# Design review: a helical minibinder against a PemK family protein

The target was a PemK family protein from Actinomycetes, possibly a single domain of it.

Target sequence: MREICLVRLDQTRPALVLTREAARGAMTKVTVAPITTTVKGLSSEVRVGPDNGLDHECAVALDNVVTVPVELLGRTIGFLKAEQEVELARALVLAYDLELPLLG

The site lay along the target's C-terminal helical stretch and extended onto neighbouring strands and both ends of the chain. The binder had 75 residues arranged in two helices.

Starting binder: GPAEEAARALARFLEGFARVLDRFLFRFHRLLEIYRENRGTERGRRAERRLRRVRREMKETMAVLEEIYERLKAQ

A model of the two together, with the target as the first chain:
Amino acid sequence: MREICLVRLDQTRPALVLTREAARGAMTKVTVAPITTTVKGLSSEVRVGPDNGLDHECAVALDNVVTVPVELLGRTIGFLKAEQEVELARALVLAYDLELPLLG
Amino acid sequence: GPAEEAARALARFLEGFARVLDRFLFRFHRLLEIYRENRGTERGRRAERRLRRVRREMKETMAVLEEIYERLKAQ
Repeated sequence: MREICLVRLDQTRPALVLTREAARGAMTKVTVAPITTTVKGLSSEVRVGPDNGLDHECAVALDNVVTVPVELLGRTIGFLKAEQEVELARALVLAYDLELPLLG
Repeated sequence: GPAEEAARALARFLEGFARVLDRFLFRFHRLLEIYRENRGTERGRRAERRLRRVRREMKETMAVLEEIYERLKAQ
């Protein structure tokens, strides 16, 4: 299952690691979705909480995905549950639909 | 028994689901990086067309996998 790690962003915060292959080899960057305590109820969010290694209920913000140098990736604090991988897929499809106007 | 067999089948399916999702995420974000670095060029336009194809494939594949997931849960 996907890791939740601390990541040095604008401040150090938990994030879901999306692209695990970027942590190896010639690739020096990793793509992460930040986790926020401000749960908006958006379809592009995945609810996470204490079962995932967090202190309280939070949301993975898939509308805020960033790519950062791998050295900013800190320790693993938890993992998604298997059922949350399905929720992640739904949320990513919706987030990528919202991103297309920015592409075009 | 039957309940244990159903639980094992669901676990195997979800492991496979996660691997399929990993493959799409890798392909999509690699193309997205190329697109962002090449906006306004032919290379950027080709990357955008491939992004739209990968996204469409992801949506179609995830819809099929979610149907299977729901049937496995119902067992």

Every structure and binding outcome here was computed, and none was measured. Each mutant was made from, and compared with, the best design so far, called the incumbent.

## 1. L21M and L51R

Binder L21, in helix 1, rested against target R2, L88 and A89, while L51, in helix 2, touched target L103. With L21M and L51R, the binder's predicted hold loosened sharply, and the starting design remained the incumbent. The mutant could not be placed reliably on the target. Either leucine may have supplied a hydrophobic fit that its longer, more flexible replacement lacked.

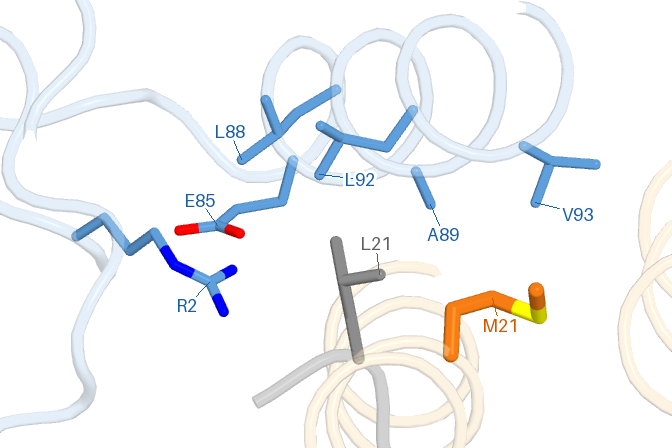
L21M near target R2, L88, A89 and L92, with the old side chain gray, the new one orange and target residues blue. Only one of the repeated predictions is pictured each time, with dashes for its possible hydrogen bonds; the text follows the consensus of the predictions, so the two can differ.

## 2. F17E and E57R

Binder F17 lay across target E85, V86 and A89, and E57 had no lasting partner on the target. F17E and E57R went onto the binder; predicted affinity fell far below the incumbent's. No dependable bound structure emerged. Trading an aromatic ring for a carboxylate beside target E85 plausibly cost packing and added repulsion, although E57R may have contributed.

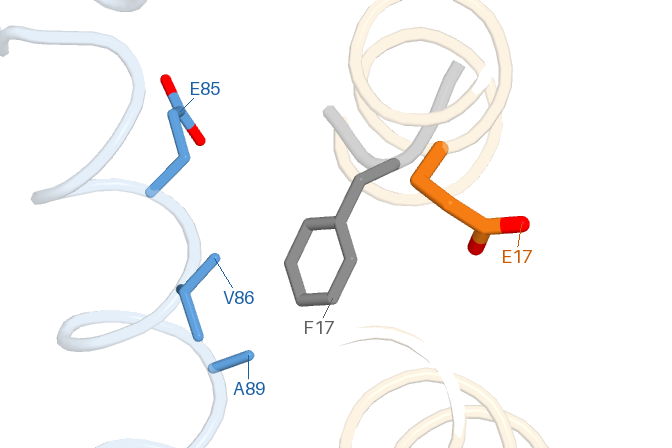
F17E laid onto the earlier design's pose, beside target E85, V86 and A89.

## 3. F28I and L32R

The binder was altered by F28I and L32R in helix 1, where F28 had leaned on target Y96 and L32 had made no consistent contact. Its modelled grip was thereby tightened, and this mutant became the incumbent.

I28 still met Y96, while R32 lay against target L102 and hydrogen-bonded to its backbone. Binder R52 replaced R36 in a salt bridge to target E99, binder R55 lost its bridge to target D97, and binder H29 stopped packing against Y96. Arginine's reach toward the target's tail may have helped, but neither change was tested alone.

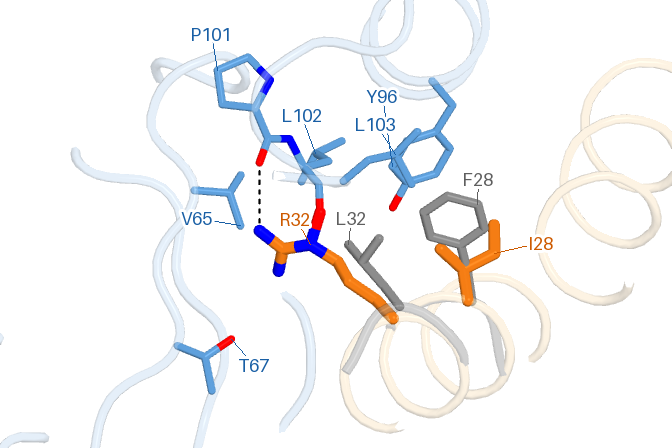
L32R and F28I with target Y96, P101, L102 and L103.

## 4. H29W and K59M

Binder H29 touched target T19 and T31 and hydrogen-bonded to Y96; binder K59 met target V93 and formed a salt bridge with D97. The H29W/K59M mutant was predicted to engage the target much less strongly than the incumbent did.

W29 contacted target L18 and T31 without the hydrogen bond, and M59 touched V93 and D97 with no charge to offer. Binder L25, F26 and L51 also lost contacts. The bulky indole may have disturbed the fit, the missing salt bridge may have mattered, or both.

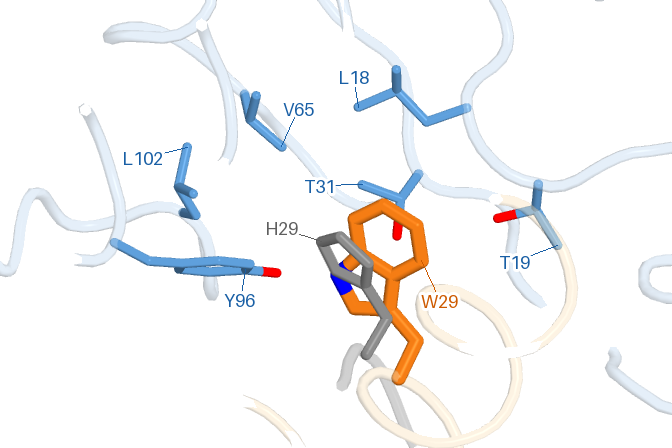
H29W among target L18, T19, T31 and Y96.

## 5. L14Y and R32Y

Binder L14 sat against target A82, and R32 held target L102. Versus the incumbent, the L14Y/R32Y mutant was expected to be much the weaker binder. Its position on the target was uncertain. Tyrosine may have been too large beside A82, or a poor substitute for arginine at the tail.

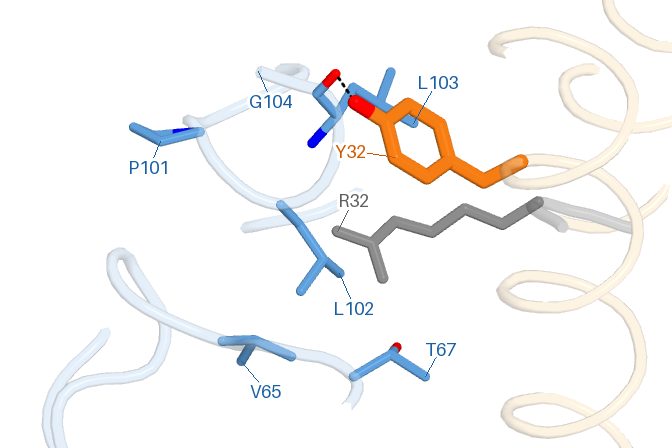
R32Y near target V65, T67, L102 and L103.

## 6. A18L and M58L

Binder A18 touched target E85, and M58 lay against target V93 and Y96. With A18L and M58L, the computed hold on the target loosened greatly. There was no trustworthy pose from which to read new contacts. Leucine might have suited the charged surroundings of position 18 poorly, or its branching might have spoiled a fit that methionine allowed at 58.

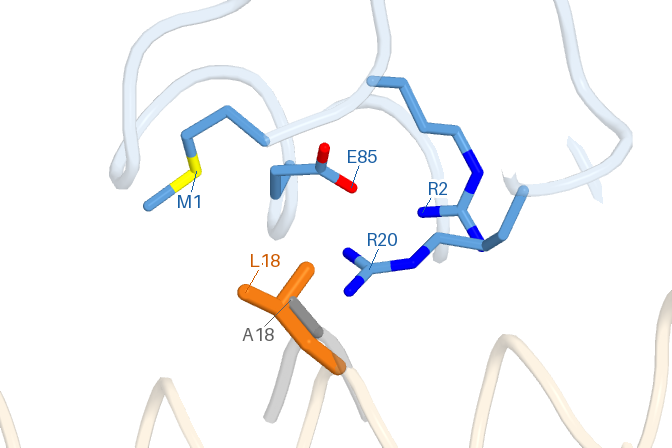
A18L beside target M1, R2, R20 and E85.

## 7. E48A

Binder E48, in helix 2, had no stable target contact in the incumbent. The change to alanine raised predicted affinity, and E48A was carried forward.

A48 only grazed target L103. Binder R32 lost its hydrogen bond to target L102, and binder R52 its salt bridge to target E99, so the contacts did not explain the gain. Alanine's preference for helices, or the removal of a charge near a leucine, may have helped.

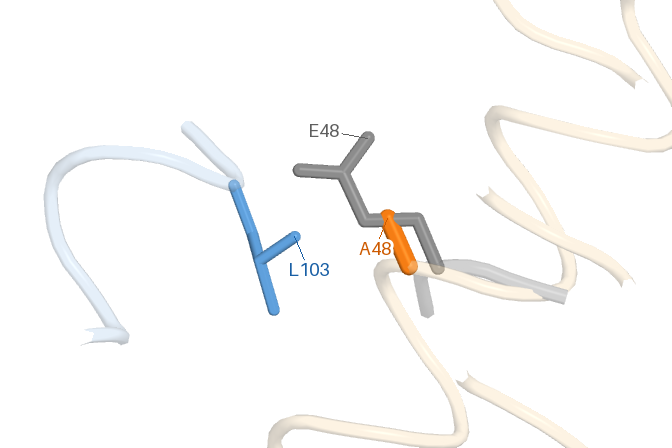
E48A next to target L103.

## 8. L21I

The binder was altered by L21I, at a leucine nestled against target L88 and A89. Its predicted grip became far looser.

I21 kept A89 but lost L88. Binder F17 and A18 came away from target E85, and H29 from target T19. New contacts from binder D22 to target R20 and binder R55 to target D97 did not compensate. The two side chains are equal in size, so the likely cause was shape: isoleucine branches closer to the backbone.

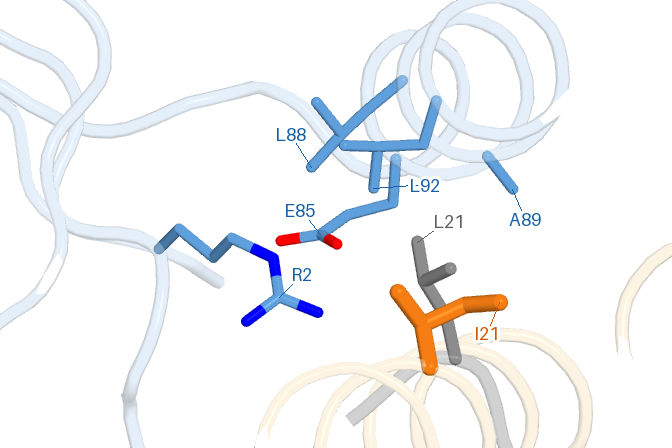
L21I with target E85, L88, A89 and L92.

## 9. E66W and Y69L

Binder E66 and Y69, late in helix 2, both touched target V86, and E66 formed a salt bridge with target R90. The E66W/Y69L mutant engaged the target far less strongly in the predictions than the incumbent did.

W66 spread over target A89, R90 and V93, and L69 kept V86. Binder H29 moved its hydrogen bond from target Y96 to T31, and binder F17 lost target E85. The new packing apparently could not make up for the lost charge pair, the smaller residue at 69, or both.

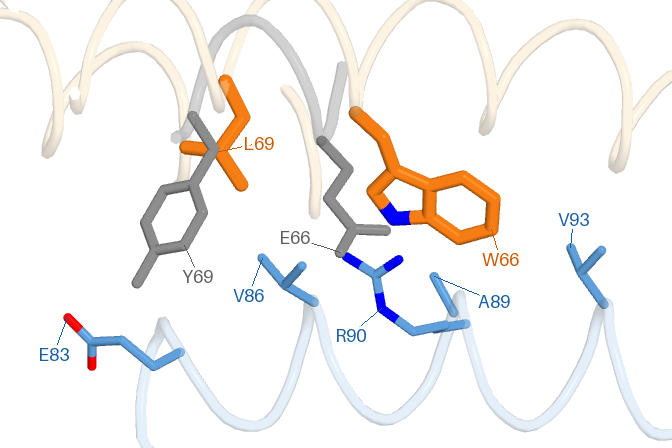
E66W and Y69L beside target V86, A89, R90 and V93.

## 10. D22Y and R52T

Binder D22 formed a salt bridge with target R2, whereas R52 merely brushed target G104. Against the incumbent, the D22Y/R52T mutant was computed to be the weaker binder by a wide margin. No convincing bound arrangement was found. Losing the acid opposite R2 seemed the likelier cause, since R52 had so little contact to lose, but the changes were not separated.

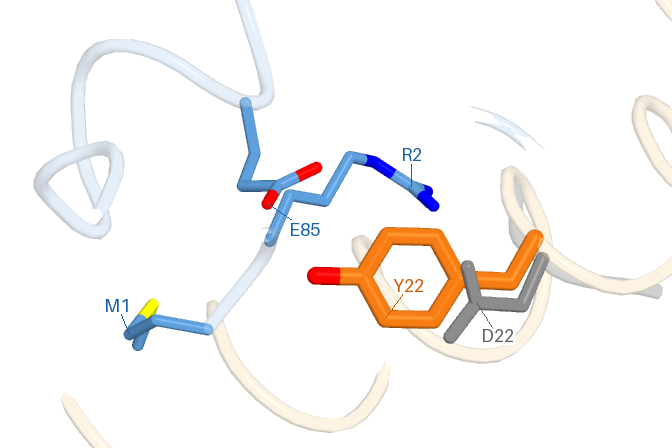
D22Y laid onto the earlier design's pose, near target M1, R2 and E85.

## 11. F26T and K59W

Binder F26 lightly touched target T19 and R20, and K59 lay on target V93 while pairing with D97. With F26T and K59W, the modelled hold slackened severely.

T26 had no regular contact, and W59 retained only V93. A salt bridge from binder E33 to target K29 also disappeared. As in mutant 4, a large decline accompanied the loss of K59's charge, which suggested that it mattered, though both mutants carried a second change.

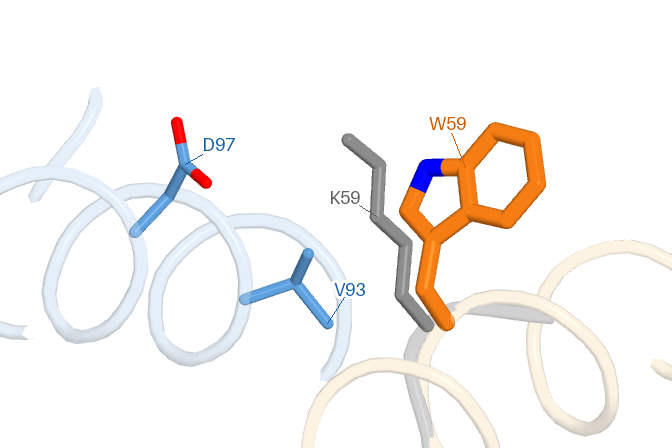
K59W with target V93 and D97.

## 12. A18K

Binder A18 offered only a methyl group to target E85. Lysine was put in its place; predicted affinity increased, and the A18K mutant became the incumbent.

K18 kept E85 and also reached target M1 and R2. The longer side chain probably added enough packing to outweigh the nearby positive charge of R2. Acidic E85 may have eased that repulsion, although no salt bridge was seen.

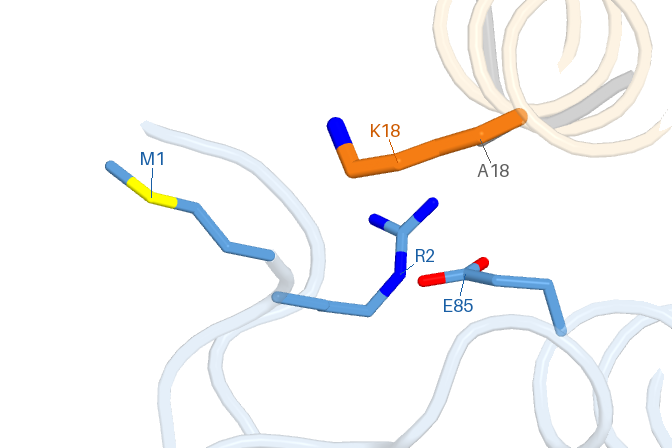
A18K beside target M1, R2 and E85.

## 13. L25N

The binder was altered by L25N, where leucine had rested on target L92 and Y96. Its expected grip weakened drastically, and the mutant had no well-defined placement. Asparagine is close to leucine in size but polar, so this single change pointed to a need for a hydrophobic side chain at the centre of the interface.

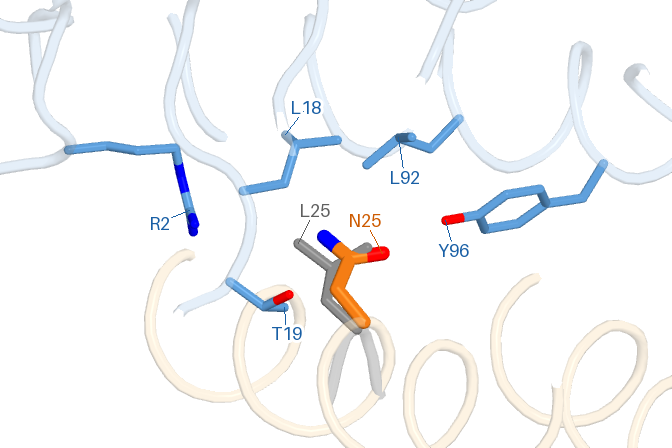
L25N laid onto the earlier design's pose, near target L18, T19, L92 and Y96.

## 14. I28V and R32E

Binder I28 contacted target Y96, while R32 by now only skimmed target V65. The I28V/R32E mutant was predicted to engage the target much more weakly than the incumbent.

V28 still met Y96, and E32 touched target L103. Binder F17 lost target E85, E66 shifted its packing from target V86 to R90, and E70 gained a salt bridge to R90. An acid at 32 may have been unwelcome near target E99, or valine may have covered Y96 less well; the contacts did not settle which.

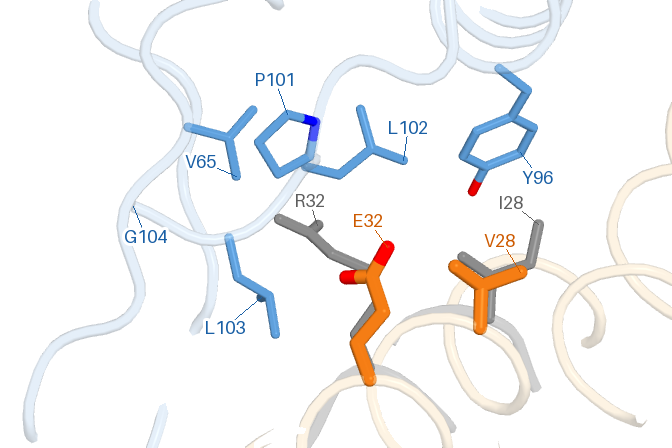
R32E and I28V with target V65, Y96, L102 and L103.

## 15. D22Y and R36T

Binder D22 was still paired with target R2, and R36 had no persistent target contact. Versus the incumbent, the D22Y/R36T mutant was predicted to be a far weaker binder. Like mutant 10, it could not be positioned with confidence. The same result with a different accompanying change strengthened the case for aspartate at 22, without distinguishing lost charge from added bulk.

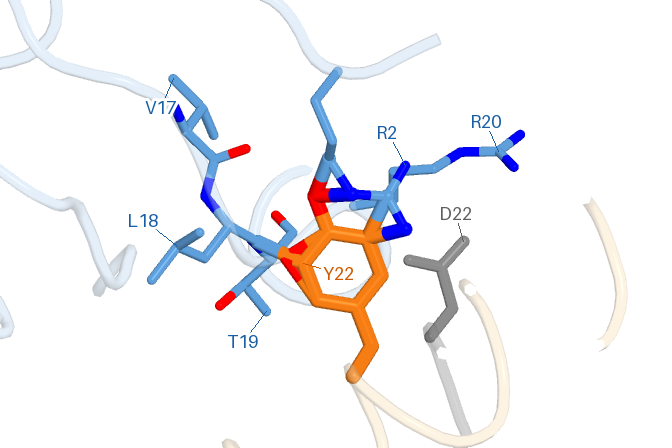
D22Y near target R2, L18, T19 and R20.

## 16. P2S and R55A

Binder P2, at the start of helix 1, made no steady contact, and R55 leaned on target Y96. With P2S and R55A, the predicted hold tightened, and both changes were kept.

S2 stayed off the target, and A55 made only glancing contact with target Y96 and L100. Binder Y35 and R52 gained hydrogen bonds to the backbone of target G104 and L100, respectively. Binder K59 added packing against target D97, while M58 lost target V93. Removing the long arginine may have let the tail settle closer, though a contribution from P2S could not be excluded.

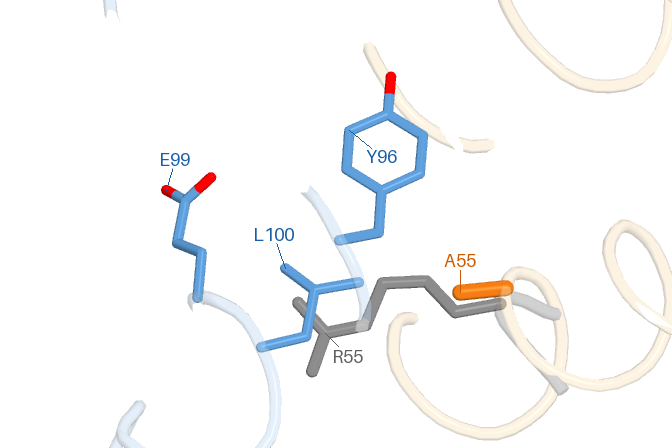
R55A beside target Y96, E99 and L100.

## 17. H29T

Binder H29 lay against T19 and T31 on the target's strands. It was changed to threonine; computed affinity roughly matched that of the incumbent, which was retained.

T29 made faint contact with target T19, E21 and T31. Binder M58 regained target V93, while L25 lost target Y96. Histidine therefore seemed dispensable here, so the decline in mutant 4 more likely reflected tryptophan's bulk or K59M.

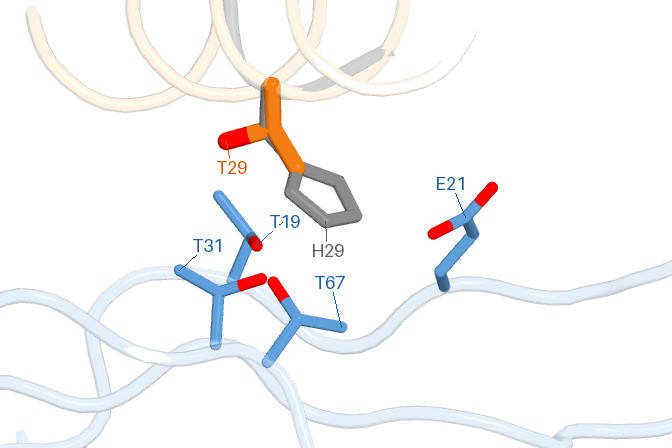
H29T among target T19, E21, T31 and T67.

## The best design and what the target wanted

Mutant 16 was the best design, with predicted binding far stronger than at the start. It carried P2S, A18K, F28I, L32R, E48A and R55A.

Final binder: GSAEEAARALARFLEGFKRVLDRFLFRIHRLREIYRENRGTERGRRAARRLRRVAREMKETMAVLEEIYERLKAQ

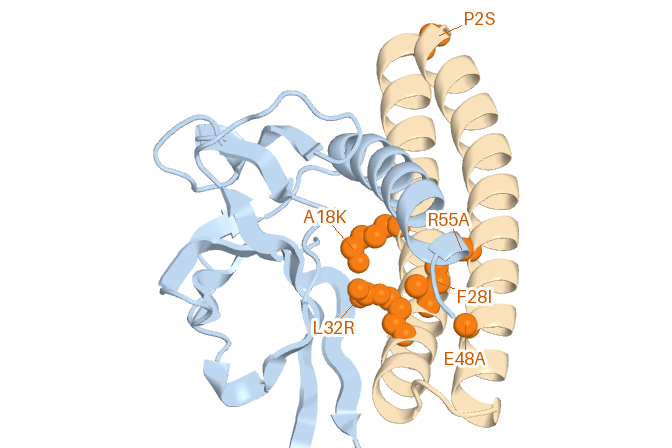
The whole final complex, with the target pale blue, the binder pale orange and side chains that differ from the start as orange spheres.

The predictions favored a closely fitted hydrophobic strip along the target's helix, formed by binder L14, F17, L21, L25 and I28, with M58, M62 and Y69 alongside. The clearest evidence was for leucine at 21, against target L88 and A89, and a nonpolar side chain at 25, against target L92 and Y96.

Around that strip they favored complementary charges: binder D22 opposite target R2, K59 opposite target D97 and E66 opposite target R90, each supported only by paired changes. The final model also had salt bridges from binder R32, E33 and E70 to target E99, K29 and R90, respectively. Lysine outranked alanine at binder position 18. Near the target's tail, the favored arrangement had alanine at binder 48 and, less certainly, 55, with Y35 and R52 hydrogen-bonding to the target's backbone. Binder position 29 accepted histidine or threonine.

The predictions argued most directly against isoleucine at binder 21 and asparagine at 25. More tentatively, they disfavored acids at 17 and 32, a bulky ring at 14, tryptophan at 29, and trading the charges at 22, 59 or 66 for large uncharged side chains.